# A nanobody at a glutamate of an HNH endonuclease

Let's begin with a glutamate. It sits in a helix of our target, an HNH endonuclease family protein from Corynebacterium, and the starting nanobody curls its CDR2 loop around it, offering backbone hydrogen bonds. CDR3 rests on the surface next door. Every structure and outcome you will meet is a computed prediction, with nothing measured at the bench.

Here is the target: MQVTNLGICTTRHLLLVQTFGGSSGGCASNNAGGASGERGGVDPYTHQDMDRQNVDIDHIVPLAAAWDLGAYAWPEAQRQEFANDTLRNLVVTDSAVNREKSDATLSEWLPPVDQCAYSARFVRVIGDYGLALAEADARAAREACDI

And here is the starting binder: EVQLQASGGGLVQAGGSLRLSCAASGRSISTLTSAWFRQAPGKEREFVTAILGISGITSYTDSVKGRFTISRDNAKNTVYLEMNSLKPEDTAVYYCATNTGALGPRYFKESLFDYWGQGTQVTVSS

Predicted starting complex, target first:
């Protein structure tokens, strides 16, 4: 992700505004401090409040996993689209949560809450991008959703 | 910085049980991966088990599955290892460790752990 040209918002900035609210008008600093009027953000992986100064952007299907599952064959533009897909594959989460998840696939890591919803979203991203669904990940999804 | 103190080792007959403790200070371990490693005489230190701080997912080396259980008590900032059905080959110095860097739920190499406790000796007599 690259910030260029004045007025263009980074993927991170857009997600932080979506999560915490605040800043009207333009793309302020990506590390903007807490301003009056911003709301708290709830971590979708833990249901705990997030400190906006200690969050990261997580790829639900990690870039390293996507590479192994088929993205190695994509042109660079498609990889960039995947990396910046705020609608399908990006989540704002606490930095410690992101560190723990790392590049783990569905069979290797699940959040402590909403495991079926997380699994369904993981599988949906795999399908939307034509990536391979590993058998271990399919099993983990069925187990998380009691199927 | 995390400081770790392992304890609870001792001499036990084969088939017996022990509980090891790893008390942490300096920082909460509730969001850190905690692990136990062991080193038998003349061997390299090897991974035994880990528990992820946030998700609570546990991992075990094959030789201890079903016999050992890792757990934690966040209020006491302590990680435990319950060892049951002990065998002479479990004889080793047991070390606890934590990391602060990224660490997936498998492939727990000792080089990925930033902080280490003093070892506690477990001896299983035949």
């Amino acid at each position: 992700m690259q910030v260029t040209n004045l007025g263009i918002c980074t993927t991170r900035h857009l997600l932080l505004v979506q999560t915490f609210g605040g800043s009207s008008g333009g793309c302020a600093s990506n590390n903007a401090g807490g301003a009056s009027g911003e709301r708290g953000g709830v971590d979708p992986y833990t249901h705990q409040d997030m400190d906006r100064q200690n969050v990261d952007i997580d790829h639900i299907v990690p870039l390293a996993a996507a590479w192994d599952l088929g993205a190695y064959a994509w042109p660079e533009a498609q990889r960039q689209e995947f990396a910046n897909d705020t609608l399908r594959n990006l989540v704002v989460t606490d930095s410690a949560v992101n560190r723990e998840k790392s590049d783990a696939t569905l069979s290797e890591w699940l959040p402590p809450v909403d495991q079926c919803a997380y699994s369904a979203r993981f599988v949906r991203v795999i399908g939307d991008y034509g990536l391979a669904l590993a058998e271990a990940d399919a099993r983990a999804a069925r187990e998380a959703c009691d199927i | 910085e995390v400081q770790l103190q392992a304890s609870g080792g001792g001499l036990v007959q084969a088939g017996g049980s022990l509980r090891l403790s790893c008390a942490a200070s300096g920082r909460s371990i509730s969001t850190l991966t905690s692990a136990w490693f062991r080193q038998a005489p003349g061997k390299e230190r090897e991974f035994v088990t880990a528990i992820l701080g946030i998700s609570g997912i546990t991992s075990y080396t094959d030789s201890v599955k079903g016999r050992f259980t890792i757990s934690r008590d966040n209020a006491k900032n302590t990680v435990y290892l319950e060892m049951n059905s002990l065998k002479p080959e479990d004889t080793a110095v047991y070390y606890c460790a934590t990391n602060t860097g990224a660490l997936g739920p498998r492939y727990f190499k000792e080089s990925l752990f930033d902080y280490w406790g003093q070892g506690t000796q477990v001896t299983v007599s035949s």

Numbering runs sequentially along each chain, without an antibody scheme. Edits are always to the binder, and each mutant is compared with the best design so far, which I call the template.

## CDR2 and CDR3 across the site

Our first mutant changes Ile54 to Arg. This CDR2 isoleucine nestles against the target's Ala96, Val97, Glu100 and Pro112, and its backbone hydrogen-bonds to Glu100, our glutamate. Relative to the template, the edit makes a poorer predicted binder, so we drop it. No reliable pose emerges, but a long, charged side chain plausibly suits this largely nonpolar patch badly.

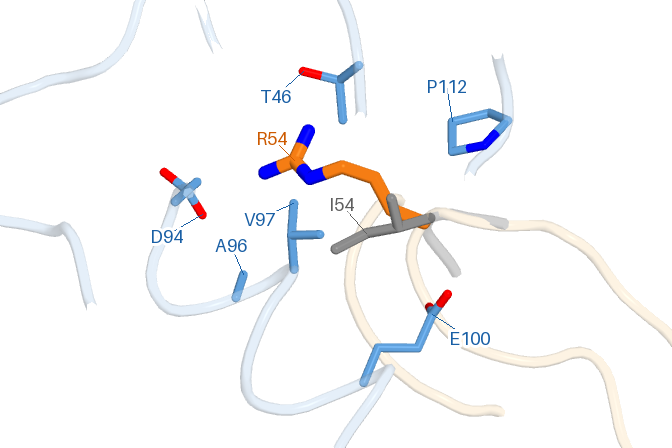
Ile54 to Arg is overlaid on the template's pose, with the old side chain gray, the new one orange, and target residues including Ala96, Val97, Glu100 and Pro112 blue. In every panel, a dashed line is a polar contact in that particular model; the description keeps to bonds found in a majority of the models.

Next come Ser55 to Leu, Pro105 to Glu and Arg106 to Ser. Ser55 hydrogen-bonds to target Glu100 and touches target Trp109. In CDR3, Pro105 rests on the target's Ala104 and Glu108, and Arg106 forms a salt bridge with that same Glu108. The predicted verdict is a loss, and the template stays. The binder's placement is uncertain. Removing a positive charge and adding a negative one near an acid may hurt, but we cannot separate the edits.

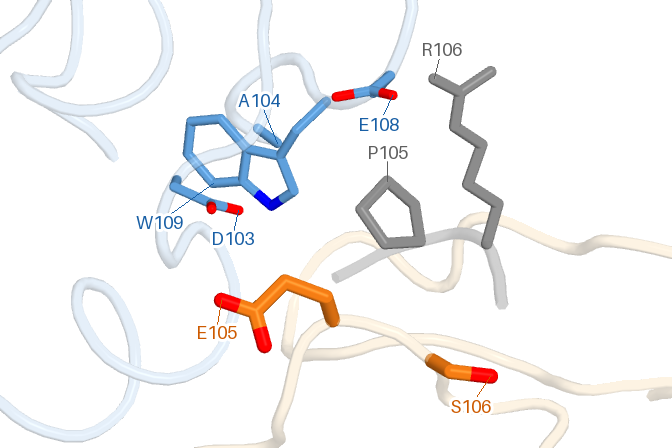
Pro105 to Glu and Arg106 to Ser are overlaid on the template's pose beside target Asp103, Ala104, Glu108 and Trp109.

Now take Thr58 to Pro, at a CDR2 position with no lasting hold on the target. Once this edit is in the sequence, predicted affinity is higher, and we have a new template. Proline makes no steady contact either, so contacts don't explain the gain. It may stiffen the loop in a useful shape.

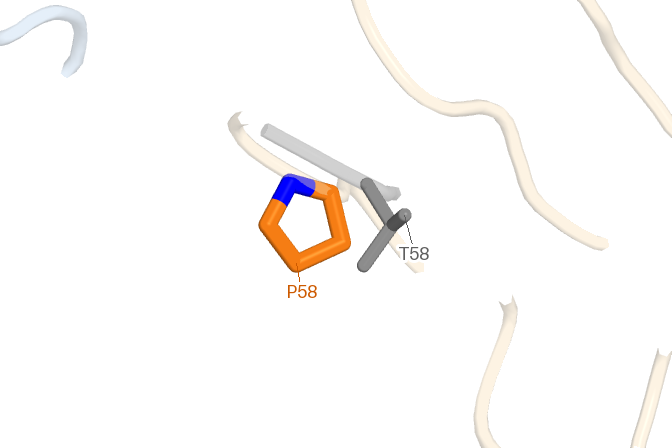
Thr58 to Pro is shown, with no target residue near enough to draw.

## CDR3 and the acidic surface

Consider Arg106 to Leu. In this template, the arginine forms salt bridges with the target's Asp103 and Glu108. The edit likely disfavors complex formation, and strongly, so we keep arginine. The mutant has no dependable pose. Leucine cannot pair with either acid, and because it is the only edit, lost charge pairing is a reasonable inference.

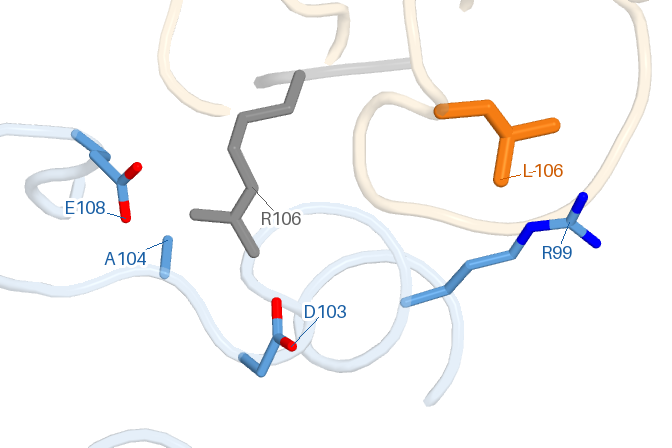
Arg106 to Leu is overlaid on the template's pose near target Arg99, Asp103, Ala104 and Glu108.

The next mutant combines Gly101 to Glu, Leu103 to Ile and Phe108 to Leu. Of these CDR3 residues only Leu103 reaches the target, grazing its Arg99 and Glu100. Against the template, this is a better predicted binder, and all three edits carry forward. Ile103 just brushes target Glu100, the other two make no steady contact, and the binder's Tyr107 gains a hydrogen bond to target Asp103. Perhaps the loop settles differently, though no single edit can take the credit.

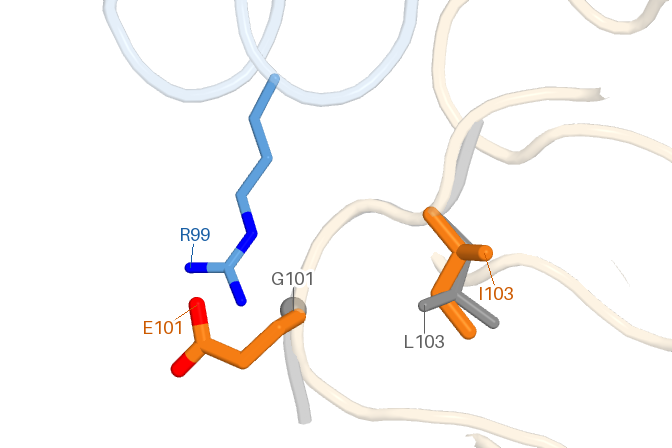
Leu103 to Ile and Gly101 to Glu appear with target Arg99.

Now we change Leu32 to Ile in CDR1, along with Glu101 to Gly and Tyr107 to Asp. Only the tyrosine has a regular partner, through that bond to target Asp103. The computed verdict is roughly neutral, and the template stands. None of the new residues holds the target. The binder also loses Leu52's packing and Ser55's side-chain bond at target Glu100, plus Arg106's bridge to target Asp103, while Ser55 gains a bond to the backbone of target Leu110. The contacts don't explain why this costs so little.

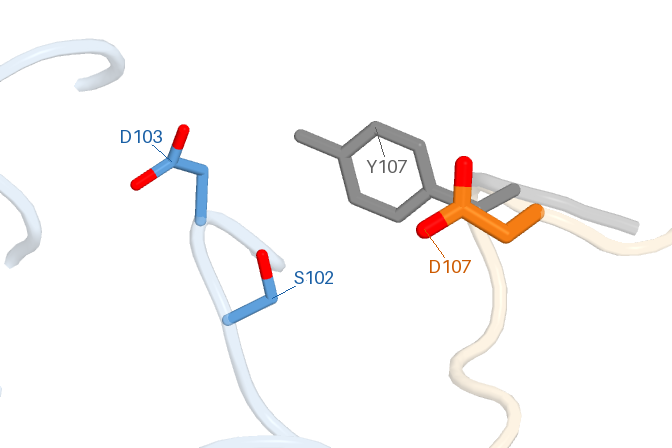
Tyr107 to Asp appears beside target Ser102 and Asp103.

## Along the glutamate's helix

What about Leu52 to Ala? This CDR2 leucine leans on target Glu100. With alanine in place, expected affinity is much lower, so leucine stays. Alanine still touches the same glutamate, so the contacts alone don't account for the drop. My guess is that leucine's bulk fills space or supports the loop around it.

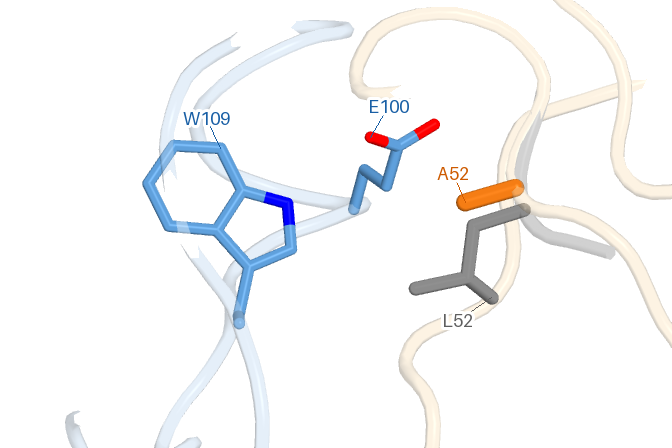
Leu52 to Ala appears with target Glu100 and Trp109.

Over in CDR3, we pair Ala102 to Tyr with Gly104 to Gln. The alanine sits against the target's Ala96, Arg99 and Glu100, and the glycine skims the latter two. The pair likely disfavors complex formation by a wide margin, and we discard it. No trustworthy pose is found. Both edits add bulk close to the helix, so crowding at either position could be responsible.

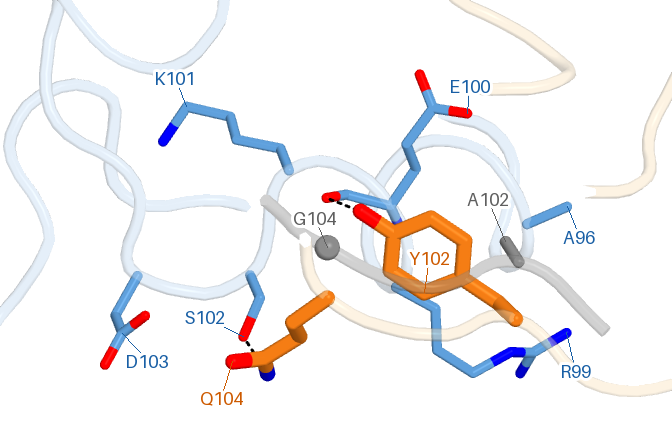
Ala102 to Tyr and Gly104 to Gln appear with target residues including Ala96, Arg99, Glu100 and Asp103.

Then we have Ile54 to Val, Pro105 to Asn and Arg106 to Ser. Ile54 covers the target's Ala96, Val97 and Glu100, Pro105 meets its Ala104, Glu108 and Trp109, and Arg106 bridges its Asp103 and Glu108. Relative to the template, which we keep, this is a far poorer predicted binder. Its pose is unresolved. Losing arginine could be enough, so we learn little about valine or asparagine.

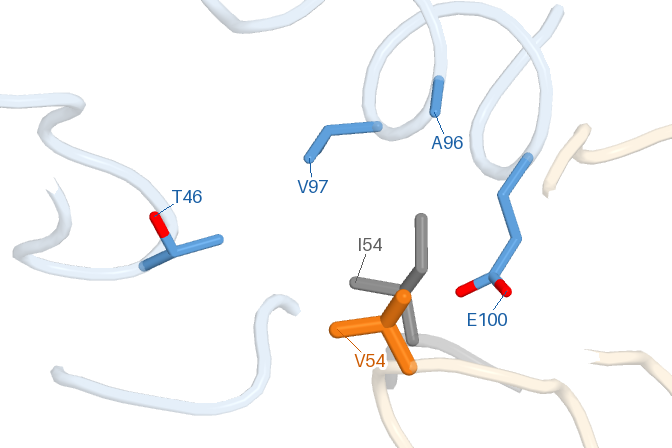
Ile54 to Val is overlaid on the template's pose near target Thr46, Ala96, Val97 and Glu100.

Another mutant brings Leu52 to Val, Ala102 to Leu and Arg106 to Ile. Leu52 and Ala102 both touch target Glu100, the alanine also meets target Ala96 and Arg99, and the arginine holds its two acids. The predicted verdict is a large loss, and nothing carries forward. We have no firm pose to inspect. The missing salt bridges are again suspects, perhaps compounded by a poorer fit along the helix.

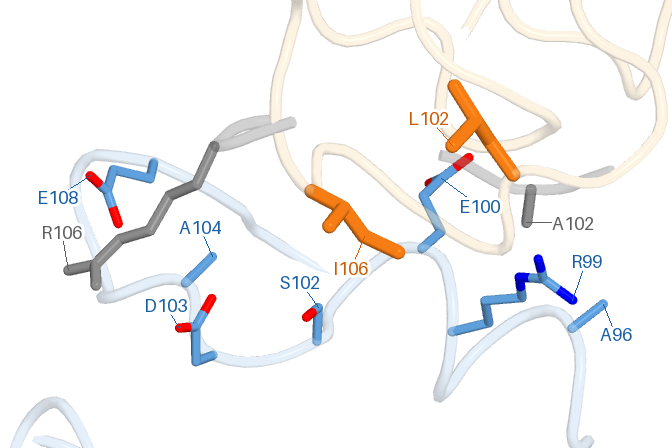
Arg106 to Ile and Ala102 to Leu are overlaid on the template's pose near target residues including Ala96, Glu100, Asp103 and Glu108.

## Between the tryptophan and the glutamate

Now try Ile57 to Phe with Lys109 to Tyr. Ile57, in CDR2, only grazes the target's Glu108, Leu110 and Gln115, while Lys109, in CDR3, has no steady partner. Once these edits are in, modelled affinity is higher, and this becomes the template. Phe57 lies against the target's Glu108, Trp109 and Leu110, whereas Tyr109 makes no lasting contact. A broad aromatic ring plausibly covers this surface better, although the mutant doesn't isolate its effect.

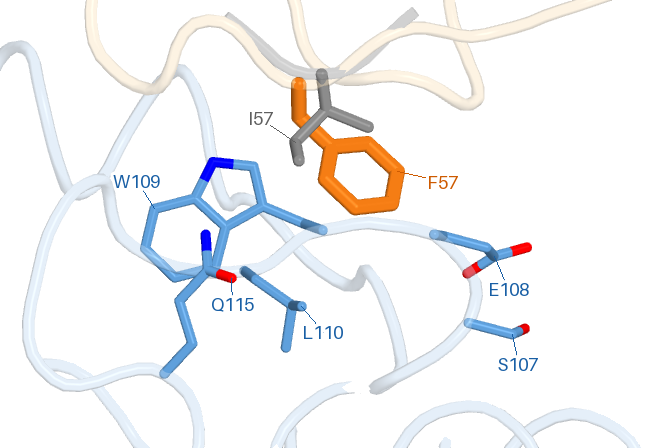
Ile57 to Phe appears with target Ser107, Glu108, Trp109, Leu110 and Gln115.

Next is Ala102 to Pro on its own. In the current template, the alanine touches the target's Arg99 and Glu100. The edit likely favors complex formation, and we adopt it. Proline keeps both contacts and reaches target Ala96, as alanine does in an earlier template. Its compact ring may fit the helix and steady CDR3 without the bulk of tyrosine or leucine.

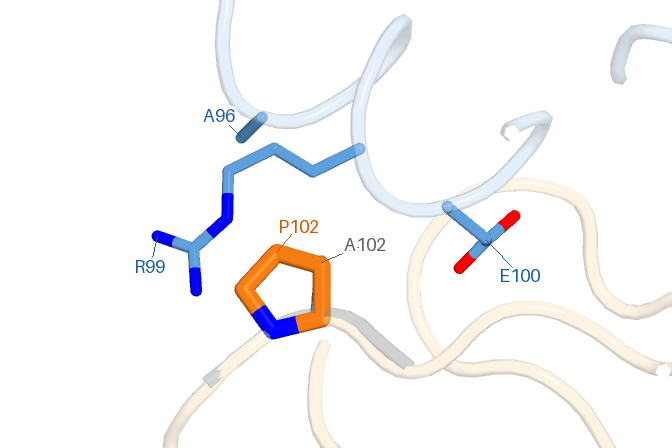
Ala102 to Pro appears against target Ala96, Arg99 and Glu100.

Here is Gly53 to Tyr, at a CDR2 residue whose backbone hydrogen-bonds to target Glu100. Compared with the template, it gives a roughly equivalent predicted binder, so glycine remains. Tyrosine makes the same backbone bond and adds no contact. Presumably there is room for the ring, but nothing for it to gain.

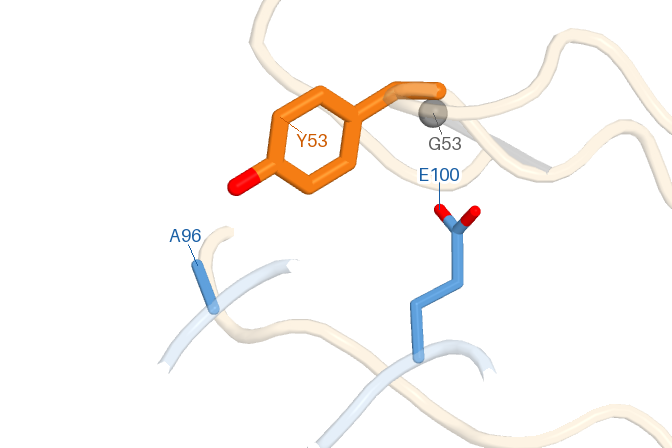
Gly53 to Tyr appears near target Ala96 and Glu100.

Now combine Gly53 to Val, Ser55 to Gln and Tyr107 to Ser. The first two hydrogen-bond to target Glu100, Ser55 also touches target Trp109, and Tyr107 both bonds to and rests on target Asp103. The computed verdict is a large loss, and the template holds.

The backbone bonds survive, but Gln55 trades the side-chain bond to target Glu100 for one to the backbone of target Leu110. Ser107 loses hold of the target, and Phe57 comes away from the target's Ser107, Glu108 and Trp109. Extra packing by the binder's Pro105 and Arg106 apparently cannot compensate, though we can't say which edit is responsible.

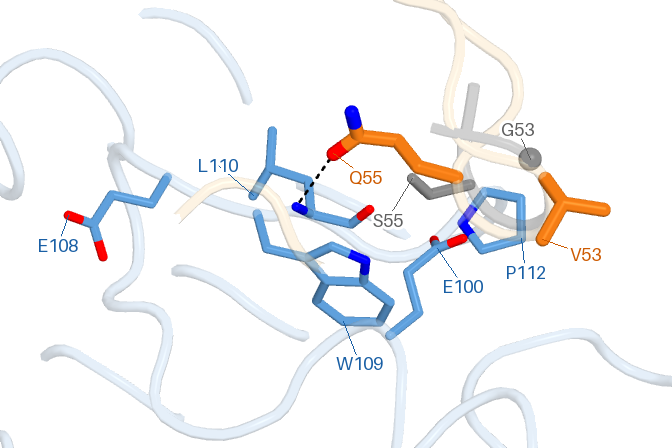
Ser55 to Gln and Gly53 to Val appear with target Glu100, Glu108, Trp109, Leu110 and Pro112.

## The aspartate and glutamate facing CDR3

Take Arg106 to Val. The arginine still bridges the target's Asp103 and Glu108, and lies against the latter. With valine in the sequence, predicted affinity is far lower, and we set it aside. There is no reliable pose, just as with leucine, which again suggests that a nonpolar side chain cannot stand in for the charge.

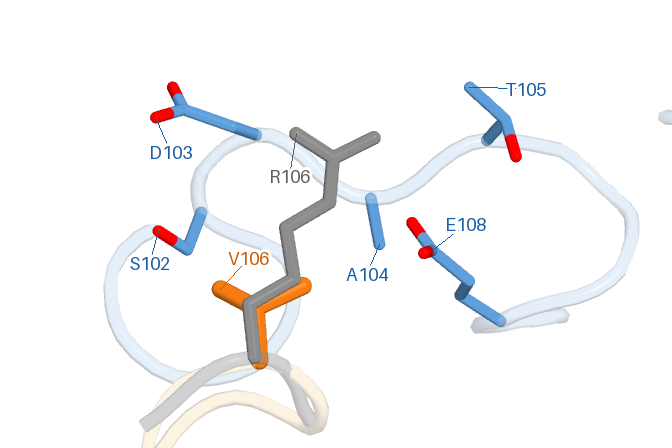
Arg106 to Val is overlaid on the template's pose near target residues including Asp103, Ala104 and Glu108.

Now consider Pro105 to His with Arg106 to Lys. The proline rests on the target's Ala104 and Glu108, beside the arginine's salt bridges. Together these edits likely disfavor complex formation strongly, so the template is unchanged. His105 touches only target Glu108, and Lys106 bridges only target Asp103. Ser55 gains a hydrogen bond to target Trp109, but Pro102 leaves target Glu100 and Tyr107 releases target Asp103. Arginine's broad charged group may span the two acids better than lysine's amine, though histidine could share the blame.

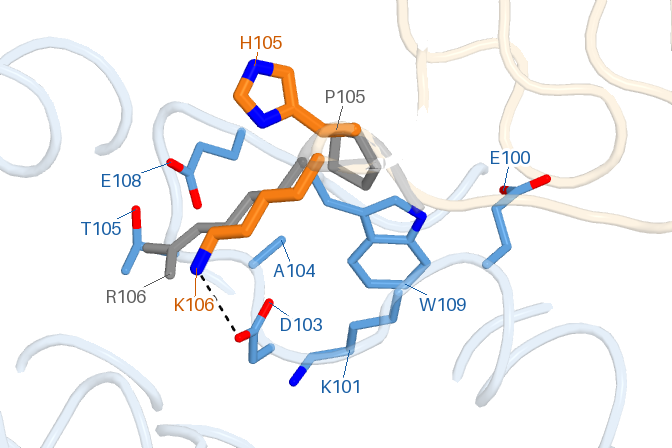
Pro105 to His and Arg106 to Lys appear with target residues including Asp103, Ala104, Glu108 and Trp109.

## The whole interface

The best design overall is predicted to bind far better than the start. It carries Ile57 to Phe, Thr58 to Pro, Gly101 to Glu, Ala102 to Pro, Leu103 to Ile, Phe108 to Leu and Lys109 to Tyr. Its interface is modelled with confidence, and its Glu101 now forms a salt bridge with target Arg99.

Here is its sequence: EVQLQASGGGLVQAGGSLRLSCAASGRSISTLTSAWFRQAPGKEREFVTAILGISGFPSYTDSVKGRFTISRDNAKNTVYLEMNSLKPEDTAVYYCATNTEPIGPRYLYESLFDYWGQGTQVTVSS

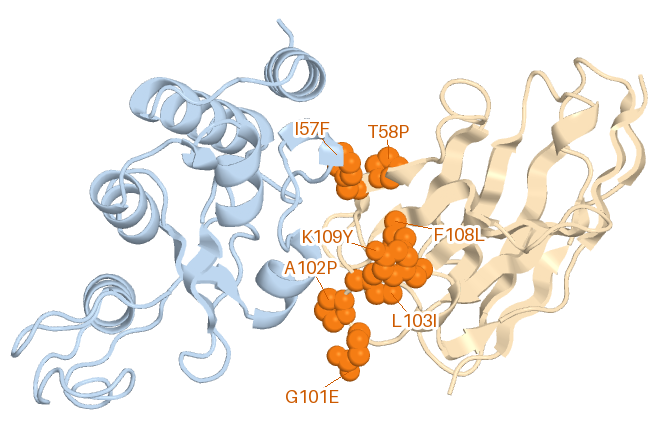
The final complex shows the target in pale blue and the binder in pale orange, with side chains that differ from the start as orange spheres.

So what does this target want? The predictions favor a CDR2 whose backbone, at positions 53 to 55, hydrogen-bonds to target Glu100, with Leu52 supplying bulk, Ile54 a nonpolar face and Ser55 a small hydroxyl group. They favor a compact proline at binder position 102 and another, out of contact, at 58. An aromatic ring at binder position 57 and Tyr107's bond to target Asp103 belong to the best design too, but neither is tested alone, and one mutant loses that bond at no clear cost.

Most consistently, the predictions favor arginine at binder position 106, between the target's Asp103 and Glu108, with the binder's Pro105 packed alongside. They argue against making that arginine nonpolar, trimming Leu52 to alanine or replacing Ile54 with arginine, and, more tentatively, against crowding the helix with large side chains at binder positions 102 and 104.